# Antibody Fv replacements against a DUF2288 domain-containing protein

The target was the DUF2288 domain-containing protein from Denitrificimonas caeni.

Target sequence: MSNEISDLYAQLLGQTARMSWAEIMPIFAKGMVLWVASDQDLVAVAEQIINDDKKTISALMQQKALHNLQDEQALDFQQRDPELWAVVVAPWLIVQERQNTTSH

Starting Fv, numbered sequentially along each chain: VH: QVQLQESGPGLVKPSETLSLTCAVSGYSISSDYIWGWIRQPPGKGLEWIGSIVLSGLTRYNPSLKSRVTISVDTSKNQFSLKLSSVTAADTAVYYCAGARVRRGSAINWGQGTLVTVSS VL: QSVLTQPPSVSAAPGQKVTISCSGSSSNIRKLSFSWYQQLPGTAPKLLIYDNNKRPSGIPDRFSGSKSGTSATLGITGLQTGDEADYYCGTTDGLIIWVFGGGTKLEIK

The predicted pose of the binder on its target:
Amino acid sequence: MSNEISDLYAQLLGQTARMSWAEIMPIFAKGMVLWVASDQDLVAVAEQIINDDKKTISALMQQKALHNLQDEQALDFQQRDPELWAVVVAPWLIVQERQNTTSH
Amino acid sequence: QVQLQESGPGLVKPSETLSLTCAVSGYSISSDYIWGWIRQPPGKGLEWIGSIVLSGLTRYNPSLKSRVTISVDTSKNQFSLKLSSVTAADTAVYYCAGARVRRGSAINWGQGTLVTVSS
Amino acid sequence: QSVLTQPPSVSAAPGQKVTISCSGSSSNIRKLSFSWYQQLPGTAPKLLIYDNNKRPSGIPDRFSGSKSGTSATLGITGLQTGDEADYYCGTTDGLIIWVFGGGTKLEIK
């Protein structure tokens, strides 16, 4: 059997979309935005939260690769309006800045 | 099992605001669900109006988005639709609906309520 | 915006089999899961198939679903007169957007 992506991962991947900061800001104001570091797989993190994988989530938080979006980050996003990608895992909107440059 | 029931006026005058409420039972509206509205003009197909999740994220059908507001009232376990500036073209059966976020295409439907826009 | 296309109608005799197609127009459709709904006259749509091929409790196994690339198919075997209805495919595209096909009327002759 292939160890390819799970059904849940595939569903989450299809539900991942680009959002502008203007669209995200009202959700941030309610405290409902989680930020994921750019070196993480956004969809995998969403899957781990849904599956309640406490060990993996704790490790990500200890590494500061996953946490509530901070005020300083929100100000930065408002100024730069970067390419942000998001997925919903209620009650959270999980957001990651996409790096447009690929190392060659 | 999630149960959904629409309520609101069945007759709305042109240019006024259509206002509907969906009562959710069997599950908390704070669950990991997409809550939404879909309409069906008589004899026609299904048209998605918009969706909301607990975080406050909304999406609206682009053809309607300037006139649509969807909101959640967690204290009443209800969500609502407001559609402003209605015309006869807005006459339809209106369904509220819900789906688990991880099963977002597996929609649970309300019974539907006919709203007629007429003078 | 994704568009899902269905034939406007199909027909068959009692006891026979039909298939109903649902074709997507965008490459993102390849990643998406499809559902199917039955709408009997005068009633709300009812979920028949989710996650491309899964049946909720209470749906008989003569209803089946499949997906290939950007297309989904509903199969109904052992047709009964009570199967006469409109059938819709649907998916969730991007963030919390519901997309439906135009519907297929099944006539049992």
């Amino acid at each position: 059997m292939s160890n390819e992506i799970s059904d849940l991962y595939a569903q989450l991947l299809g539900q991942t979309a680009r959002m502008s900061w203007a669209e995200i800001m009202p959700i941030f104001a309610k405290g409902m935005v989680l930020w994921v570091a750019s070196d993480q797989d956004l969809v995998a993190v969403a899957e781990q939260i849904i599956n309640d994988d406490k060990k993996t989530i704790s490790a990500l938080m200890q590494q500061k690769a996953l946490h509530n979006l901070q005020d300083e980050q929100a100000l930065d996003f408002q100024q730069r309006d970067p390419e942000l990608w998001a997925v919903v895992v209620a009650p959270w909107l999980i957001v990651q800045e996409r790096q447009n440059t690929t190392s060659h | 099992q999630v149960q959904l029931q629409e309520s609101g006026p069945g007759l709305v005058k042109p240019s006024e605001t259509l206002s509907l409420t969906c009562a959710v039972s069997g599950y908390s509206i704070s669950s990991d669900y997409i809550w939404g509205w879909i309409r069906q003009p008589p004899g026609k197909g299904l048209e998605w109006i918009g969706s909301i999740v607990l975080s406050g994220l909304t999406r609206y059908n682009p053809s309607l988005k300037s006139r649509v507001t969807i909101s959640v009232d967690t204290s009443k376990n209800q969500f609502s639709l407001k559609l402003s500036s209605v015309t006869a073209a807005d006459t339809a059966v209106y369904y509220c609906a819900g789906a688990r976020v991880r099963r977002g295409s597996a929609i649970n439907w309300g019974q539907g309520t006919l709203v007629t826009v007429s003078s | 915006q994704s568009v899902l296309t269905q034939p406007p109608s199909v027909s068959a005799a009692p006891g026979q089999k039909v298939t109903i197609s649902c074709s997507g127009s965008s490459s993102n459709i390849r990643k998406l899961s499809f559902s199917w709904y039955q709408q009997l006259p005068g009633t709300a749509p009812k979920l028949l198939i989710y996650d491309n091929n899964k049946r909720p409790s209470g749906i008989p196994d003569r209803f089946s679903g499949s997906k290939s690339g950007t297309s989904a198919t509903l199969g109904i075997t052992g047709l009964q007169t009570g199967d006469e209805a409109d059938y819709y495919c649907g998916t969730t595209d991007g963030l919390i957007i519901w997309v439906f096909g135009g519907g297929t009327k099944l006539e049992i002759k």

All structures and changes in binding described here were predicted, not measured.

Mutant 1. Heavy-chain glycine 56 to valine appeared to improve predicted binding greatly. In CDR-H2, the glycine had only grazed target Lys30, whereas valine packed against both Ile27 and Lys30, probably filling vacant space beside that helix. Nearby, heavy-chain Leu54 gained contact with target Val88 and Ala90, although light-chain Lys54 lost its salt bridge to target Asp7. The mutant became the parent sequence.

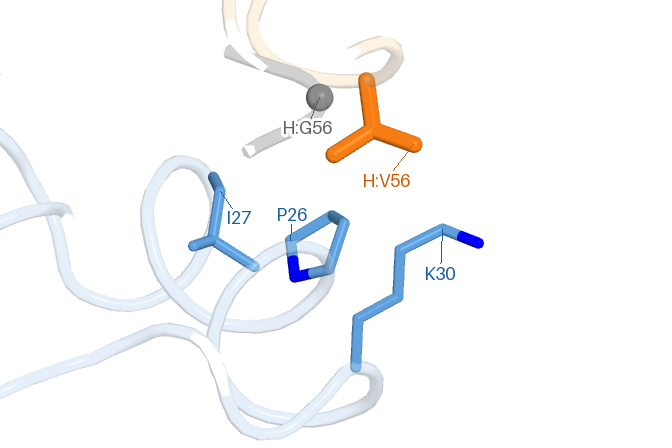
Heavy-chain glycine 56 to valine near target Pro26, Ile27 and Lys30, with the old residue gray, the new one orange and target residues blue. Each close-up shows one of several predicted models, with close polar atoms joined by dashes; the description keeps to bonds found in a majority of the models.

Mutant 2. Light-chain leucine 95 to proline made the Fv a far worse binder in the prediction. This CDR-L3 leucine had rested on target Met19, Val87 and Val88, and the mutant could not be placed reliably. Proline may have both shortened the hydrophobic reach and distorted the loop.

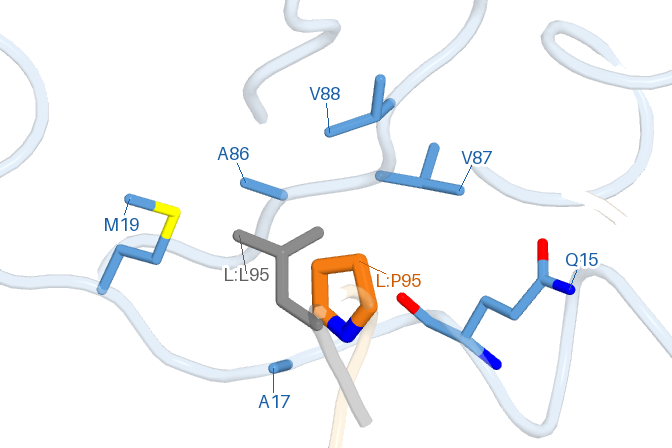
Light-chain leucine 95 to proline, with target Ala17, Met19, Val87 and Val88.

Mutant 3. The computed estimate was that heavy-chain arginine 59 to alanine weakened binding sharply. The CDR-H2 arginine had formed a salt bridge with target Glu23, which a small, neutral alanine could not supply. No dependable bound structure emerged.

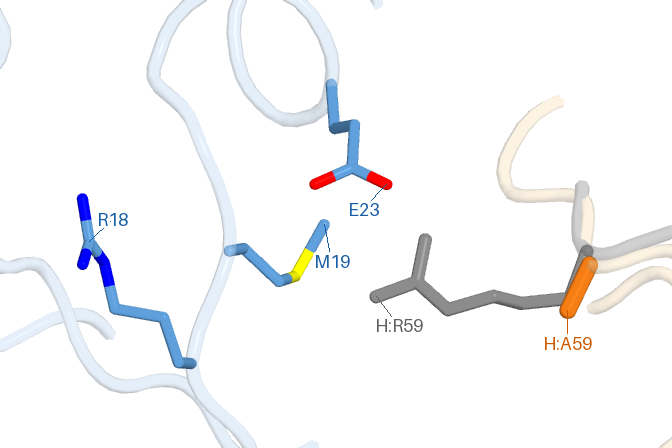
Heavy-chain arginine 59 to alanine, with target Arg18, Met19 and Glu23.

Mutant 4. There was reason to expect that heavy-chain leucine 54 to glycine made binding much weaker. From CDR-H2, the leucine had covered target Met32, Val88, Ala90, Pro91 and Leu93. The mutant's placement was uncertain, but removing the side chain presumably uncovered this nonpolar patch.

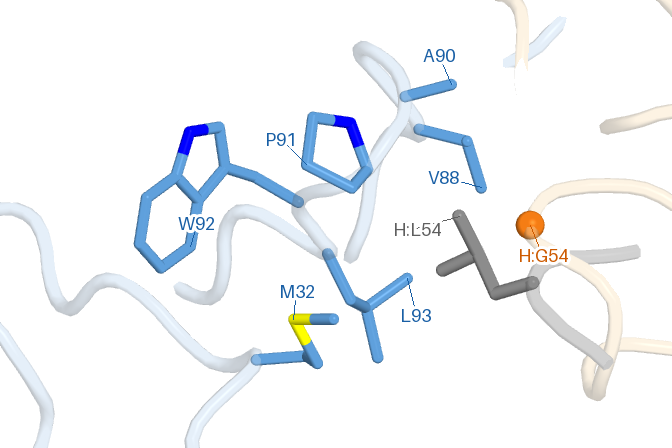
Heavy-chain leucine 54 to glycine, with target Met32, Val88, Ala90, Pro91 and Leu93.

Mutant 5. Given heavy-chain leucine 57 to arginine, binding was expected to fall far short of the parent sequence. The CDR-H2 leucine had lain against target Met19, Ile27 and Leu93. A charged group was probably costly to bury there, though the mutant yielded no trustworthy complex to inspect.

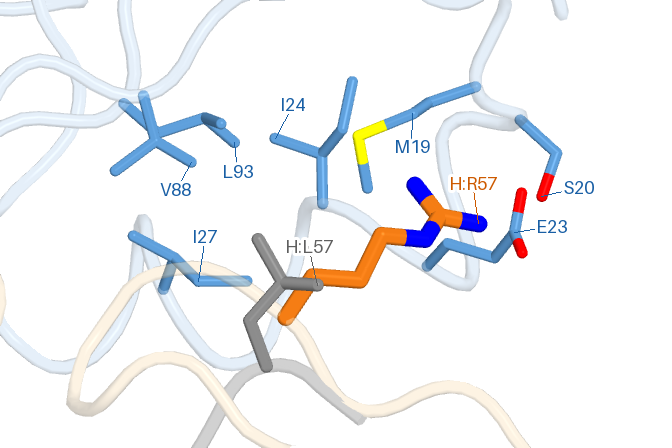
Heavy-chain leucine 57 to arginine, overlaid on the parent's pose, with target Met19, Ile27 and Leu93.

Mutant 6. Heavy-chain valine 101 to isoleucine appeared to have essentially no effect on predicted binding. Both residues at this CDR-H3 position packed against target Val88 and made a backbone hydrogen bond to target Gln15. The extra carbon found no new partner, and valine stayed.

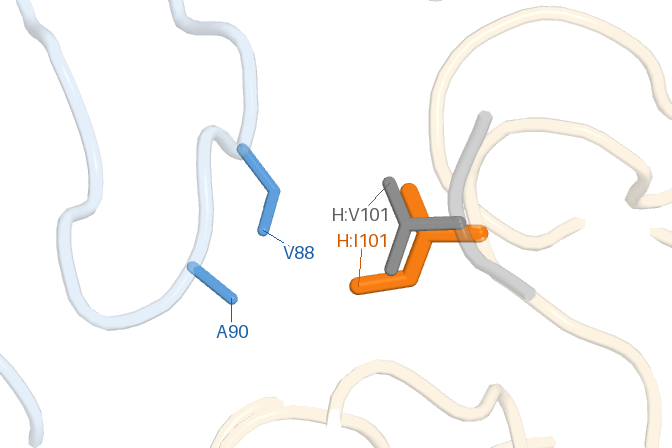
Heavy-chain valine 101 to isoleucine, with target Val88 and Ala90.

Mutant 7. Heavy-chain leucine 57 to isoleucine and heavy-chain arginine 102 to glutamine together made modelled binding better. Ile57 kept target Ile27 and Leu93 but left Met19. In CDR-H3, Gln102 kept target Leu8 and Ile50, while a backbone hydrogen bond to target Gln15 passed from position 102 to heavy-chain Gly104. The salt bridge to target Asp7 also returned. Neither replacement could be credited alone, and both were carried forward.

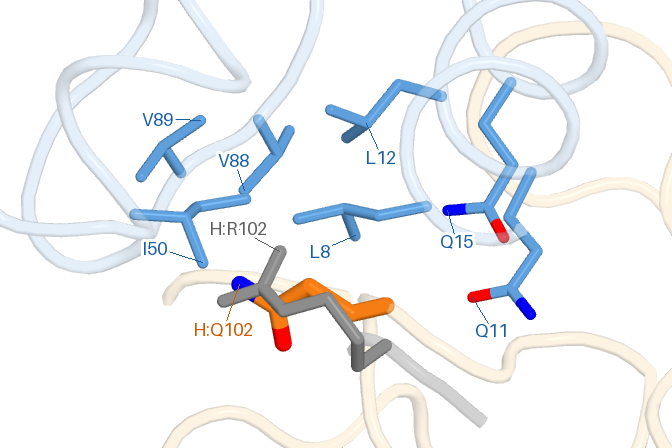
Heavy-chain arginine 102 to glutamine, with target Leu8, Gln11, Leu12, Gln15 and Ile50.

Mutant 8. The prediction was that heavy-chain valine 101 to glycine weakened binding. Glycine preserved the backbone hydrogen bond to target Gln15 but lost the packing on target Val88, and heavy-chain Gly104 lost its own bond to Gln15. Since isoleucine had been tolerated, the position seemed to need nonpolar bulk.

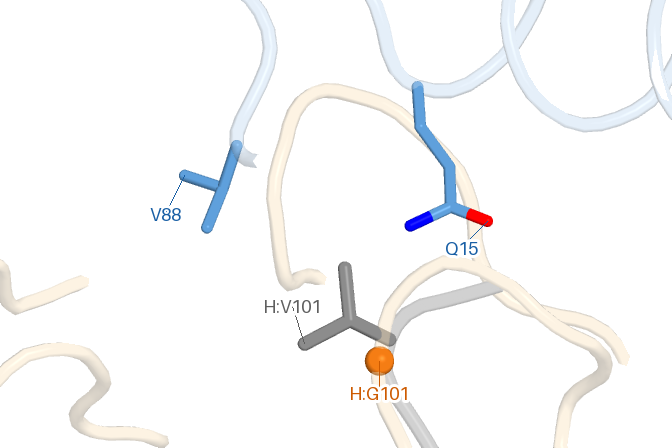
Heavy-chain valine 101 to glycine, with target Gln15 and Val88.

Mutant 9. Heavy-chain leucine 54 to aspartate, with light-chain threonine 92 to serine, gave reason to expect much weaker binding. The leucine had contacted target Val88, Ala90 and Pro91, and the CDR-L3 threonine had contacted target Gln15. The mutant had no convincing bound arrangement. A charge on the nonpolar patch was a plausible cause, but the serine's share remained unknown.

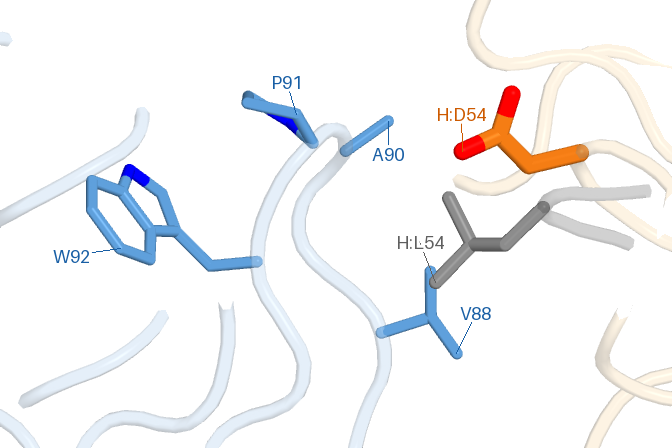
Heavy-chain leucine 54 to aspartate, overlaid on the parent's pose, with target Val88, Ala90, Pro91 and Trp92.

Mutant 10. Given heavy-chain alanine 106 to glycine and light-chain isoleucine 97 to threonine, the mutant was expected to surpass the parent sequence in binding. Neither position, in CDR-H3 and CDR-L3 respectively, touched the target consistently before or after, so any effect was presumably indirect. Heavy-chain Gln102 gained packing on target Gln11 and Leu12 and a hydrogen bond to Gln15, while the heavy-chain Gly104 bond and the bridge to target Asp7 disappeared. Both replacements were kept.

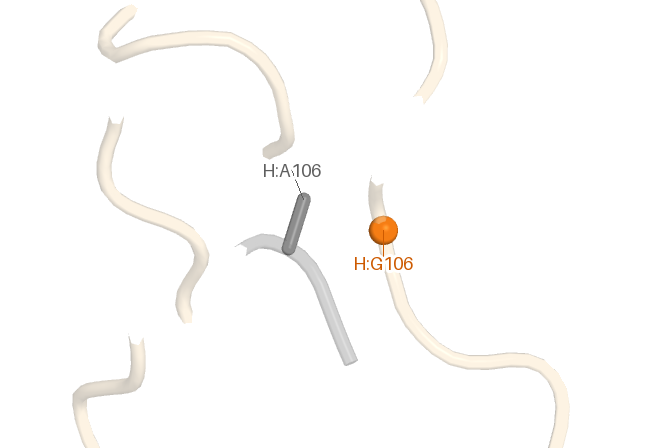
Heavy-chain alanine 106 to glycine, with no target residue near enough to draw.

Mutant 11. Heavy-chain arginine 59 to histidine appeared to impair predicted binding severely. The salt bridge to target Glu23 gave way to a marginal contact. Histidine is shorter and mostly neutral, so this result, like that for alanine, suggested a need for arginine's reach and charge.

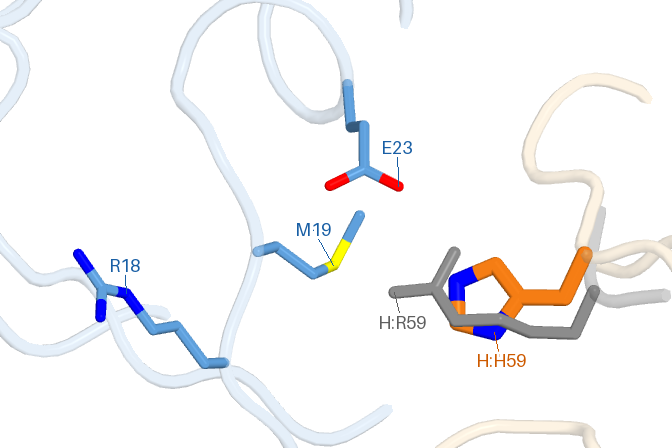
Heavy-chain arginine 59 to histidine, with target Arg18, Met19 and Glu23.

Mutant 12. Light-chain lysine 31 to glutamine and light-chain leucine 95 to phenylalanine made computed binding worse. The CDR-L1 lysine had packed against target Leu13, which glutamine only brushed. Phenylalanine retained the leucine's contacts with target Ala17, Met19 and Val88, but heavy-chain Arg103 and Ser105 lost hydrogen bonds to target Asn51 and Gln11, respectively. Either replacement could have been responsible.

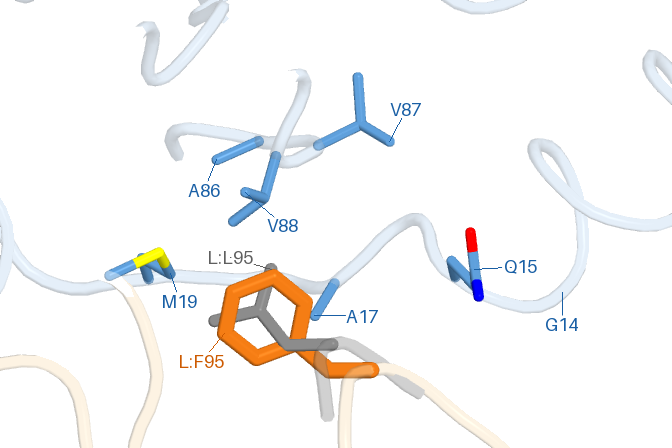
Light-chain leucine 95 to phenylalanine, with target Ala17, Met19 and Val88.

Mutant 13. The estimate from modelling was that light-chain aspartate 93 to tyrosine strengthened binding. The CDR-L3 aspartate had scarcely reached target Gly14, whereas tyrosine packed against it, perhaps because glycine left room on the helix for a ring. Light-chain Leu32, Ser33 and Thr92 gained contacts with target Gln11, although heavy-chain Gln102 lost those with target Leu8, Gln15 and Ile50. Tyrosine entered the parent sequence.

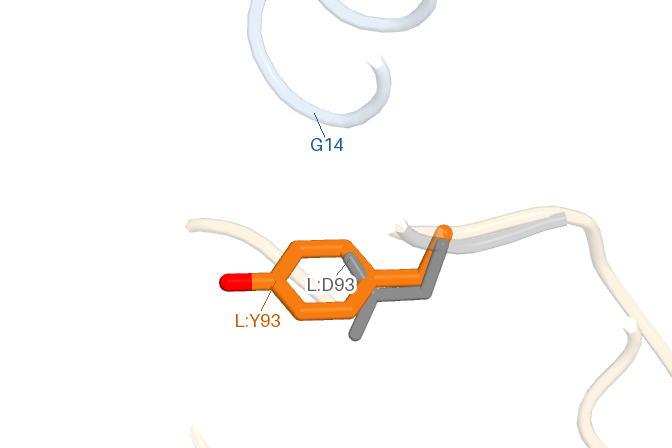
Light-chain aspartate 93 to tyrosine, with target Gly14.

Mutant 14. There was reason to expect that heavy-chain isoleucine 57 to valine, with light-chain tyrosine 93 to asparagine, made binding weaker. Isoleucine had reached target Met19, Ile27 and Leu93 in this parent, but valine reached only Ile27. Asparagine hardly met target Gly14, and the recent light-chain contacts with target Gln11 vanished as heavy-chain Gln102 recovered its earlier partners. Lost packing at either site could have contributed.

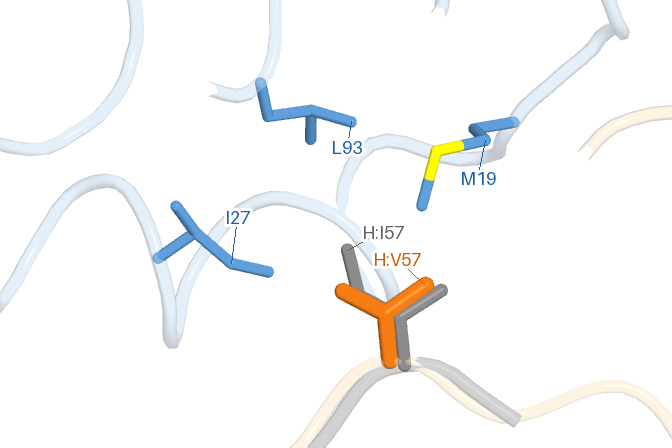
Heavy-chain isoleucine 57 to valine, with target Met19, Ile27 and Leu93.

Mutant 15. Given heavy-chain isoleucine 34 to leucine, the mutant was expected to bind less well than the parent sequence. A faint contact between this CDR-H1 position and target Gln15 lapsed, and heavy-chain Gln102 exchanged packing on target Gln11 for Ile50. These small shifts did not clearly explain the result.

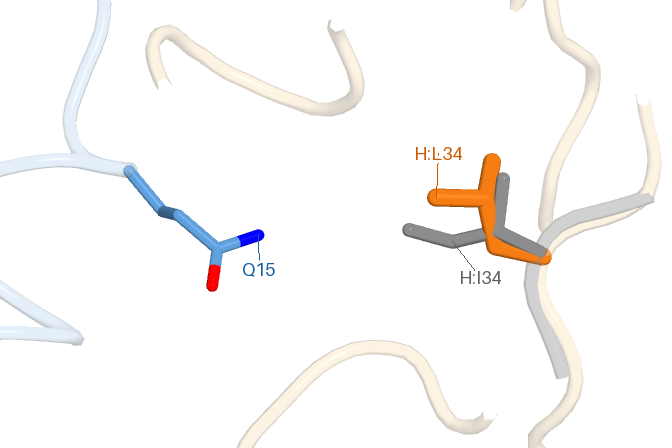
Heavy-chain isoleucine 34 to leucine, with target Gln15.

Mutant 16. Light-chain asparagine 28 to glutamine appeared to leave predicted binding about the same. The CDR-L1 asparagine had skimmed target Leu13, and the longer glutamine packed against target Gly14. That contact brought no evident benefit, and the replacement was not kept.

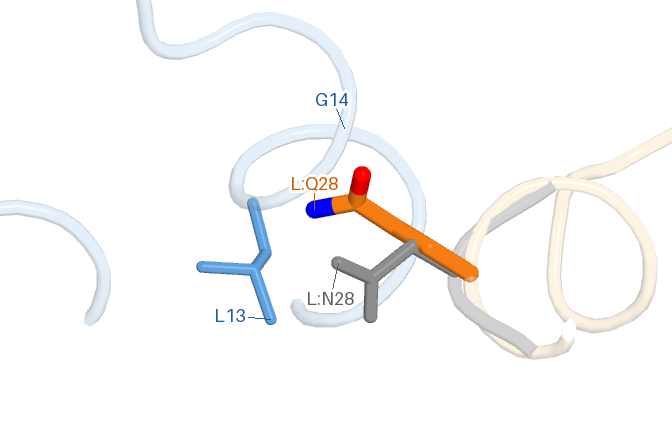
Light-chain asparagine 28 to glutamine, with target Leu13 and Gly14.

The best design was mutant 13, with a confidently modelled interface and far better predicted binding than the start. It carried heavy-chain Val56, Ile57, Gln102 and Gly106, and light-chain Tyr93 and Thr97.

Final sequence: VH: QVQLQESGPGLVKPSETLSLTCAVSGYSISSDYIWGWIRQPPGKGLEWIGSIVLSVITRYNPSLKSRVTISVDTSKNQFSLKLSSVTAADTAVYYCAGARVQRGSGINWGQGTLVTVSS VL: QSVLTQPPSVSAAPGQKVTISCSGSSSNIRKLSFSWYQQLPGTAPKLLIYDNNKRPSGIPDRFSGSKSGTSATLGITGLQTGDEADYYCGTTYGLITWVFGGGTKLEIK

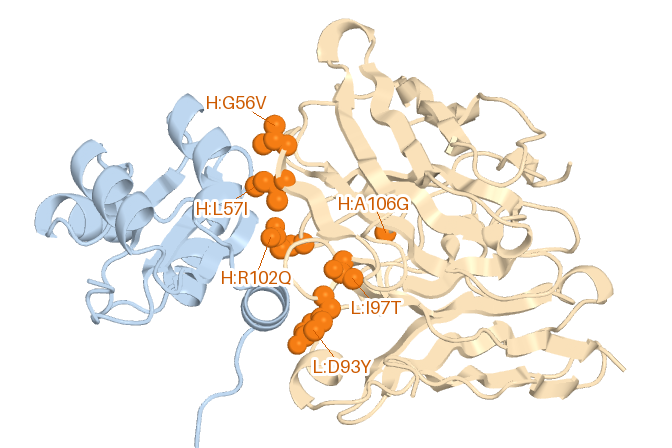
The final complex, with the target pale blue, the binder pale orange and side chains that differ from the start as orange spheres.

Overall, the predictions favored aliphatic side chains over the target's nonpolar surface around Met19, Ile27, Val88 and Leu93. Heavy-chain Leu54, Val56, Ile57 and Val101 (or isoleucine) supplied these, along with light-chain Leu95. Beside that surface, they favored a long, positive side chain, heavy-chain Arg59, paired with target Glu23. Along the target helix from Gln11 to Gln15, the preferred design offered the ring of light-chain Tyr93, packing from heavy-chain Gln102 and backbone hydrogen bonds from both chains. The predictions argued against glycine at heavy-chain 54, 56 or 101, charge on the nonpolar surface, proline at light-chain 95, leucine at heavy-chain 34, and giving up the salt bridge to target Glu23.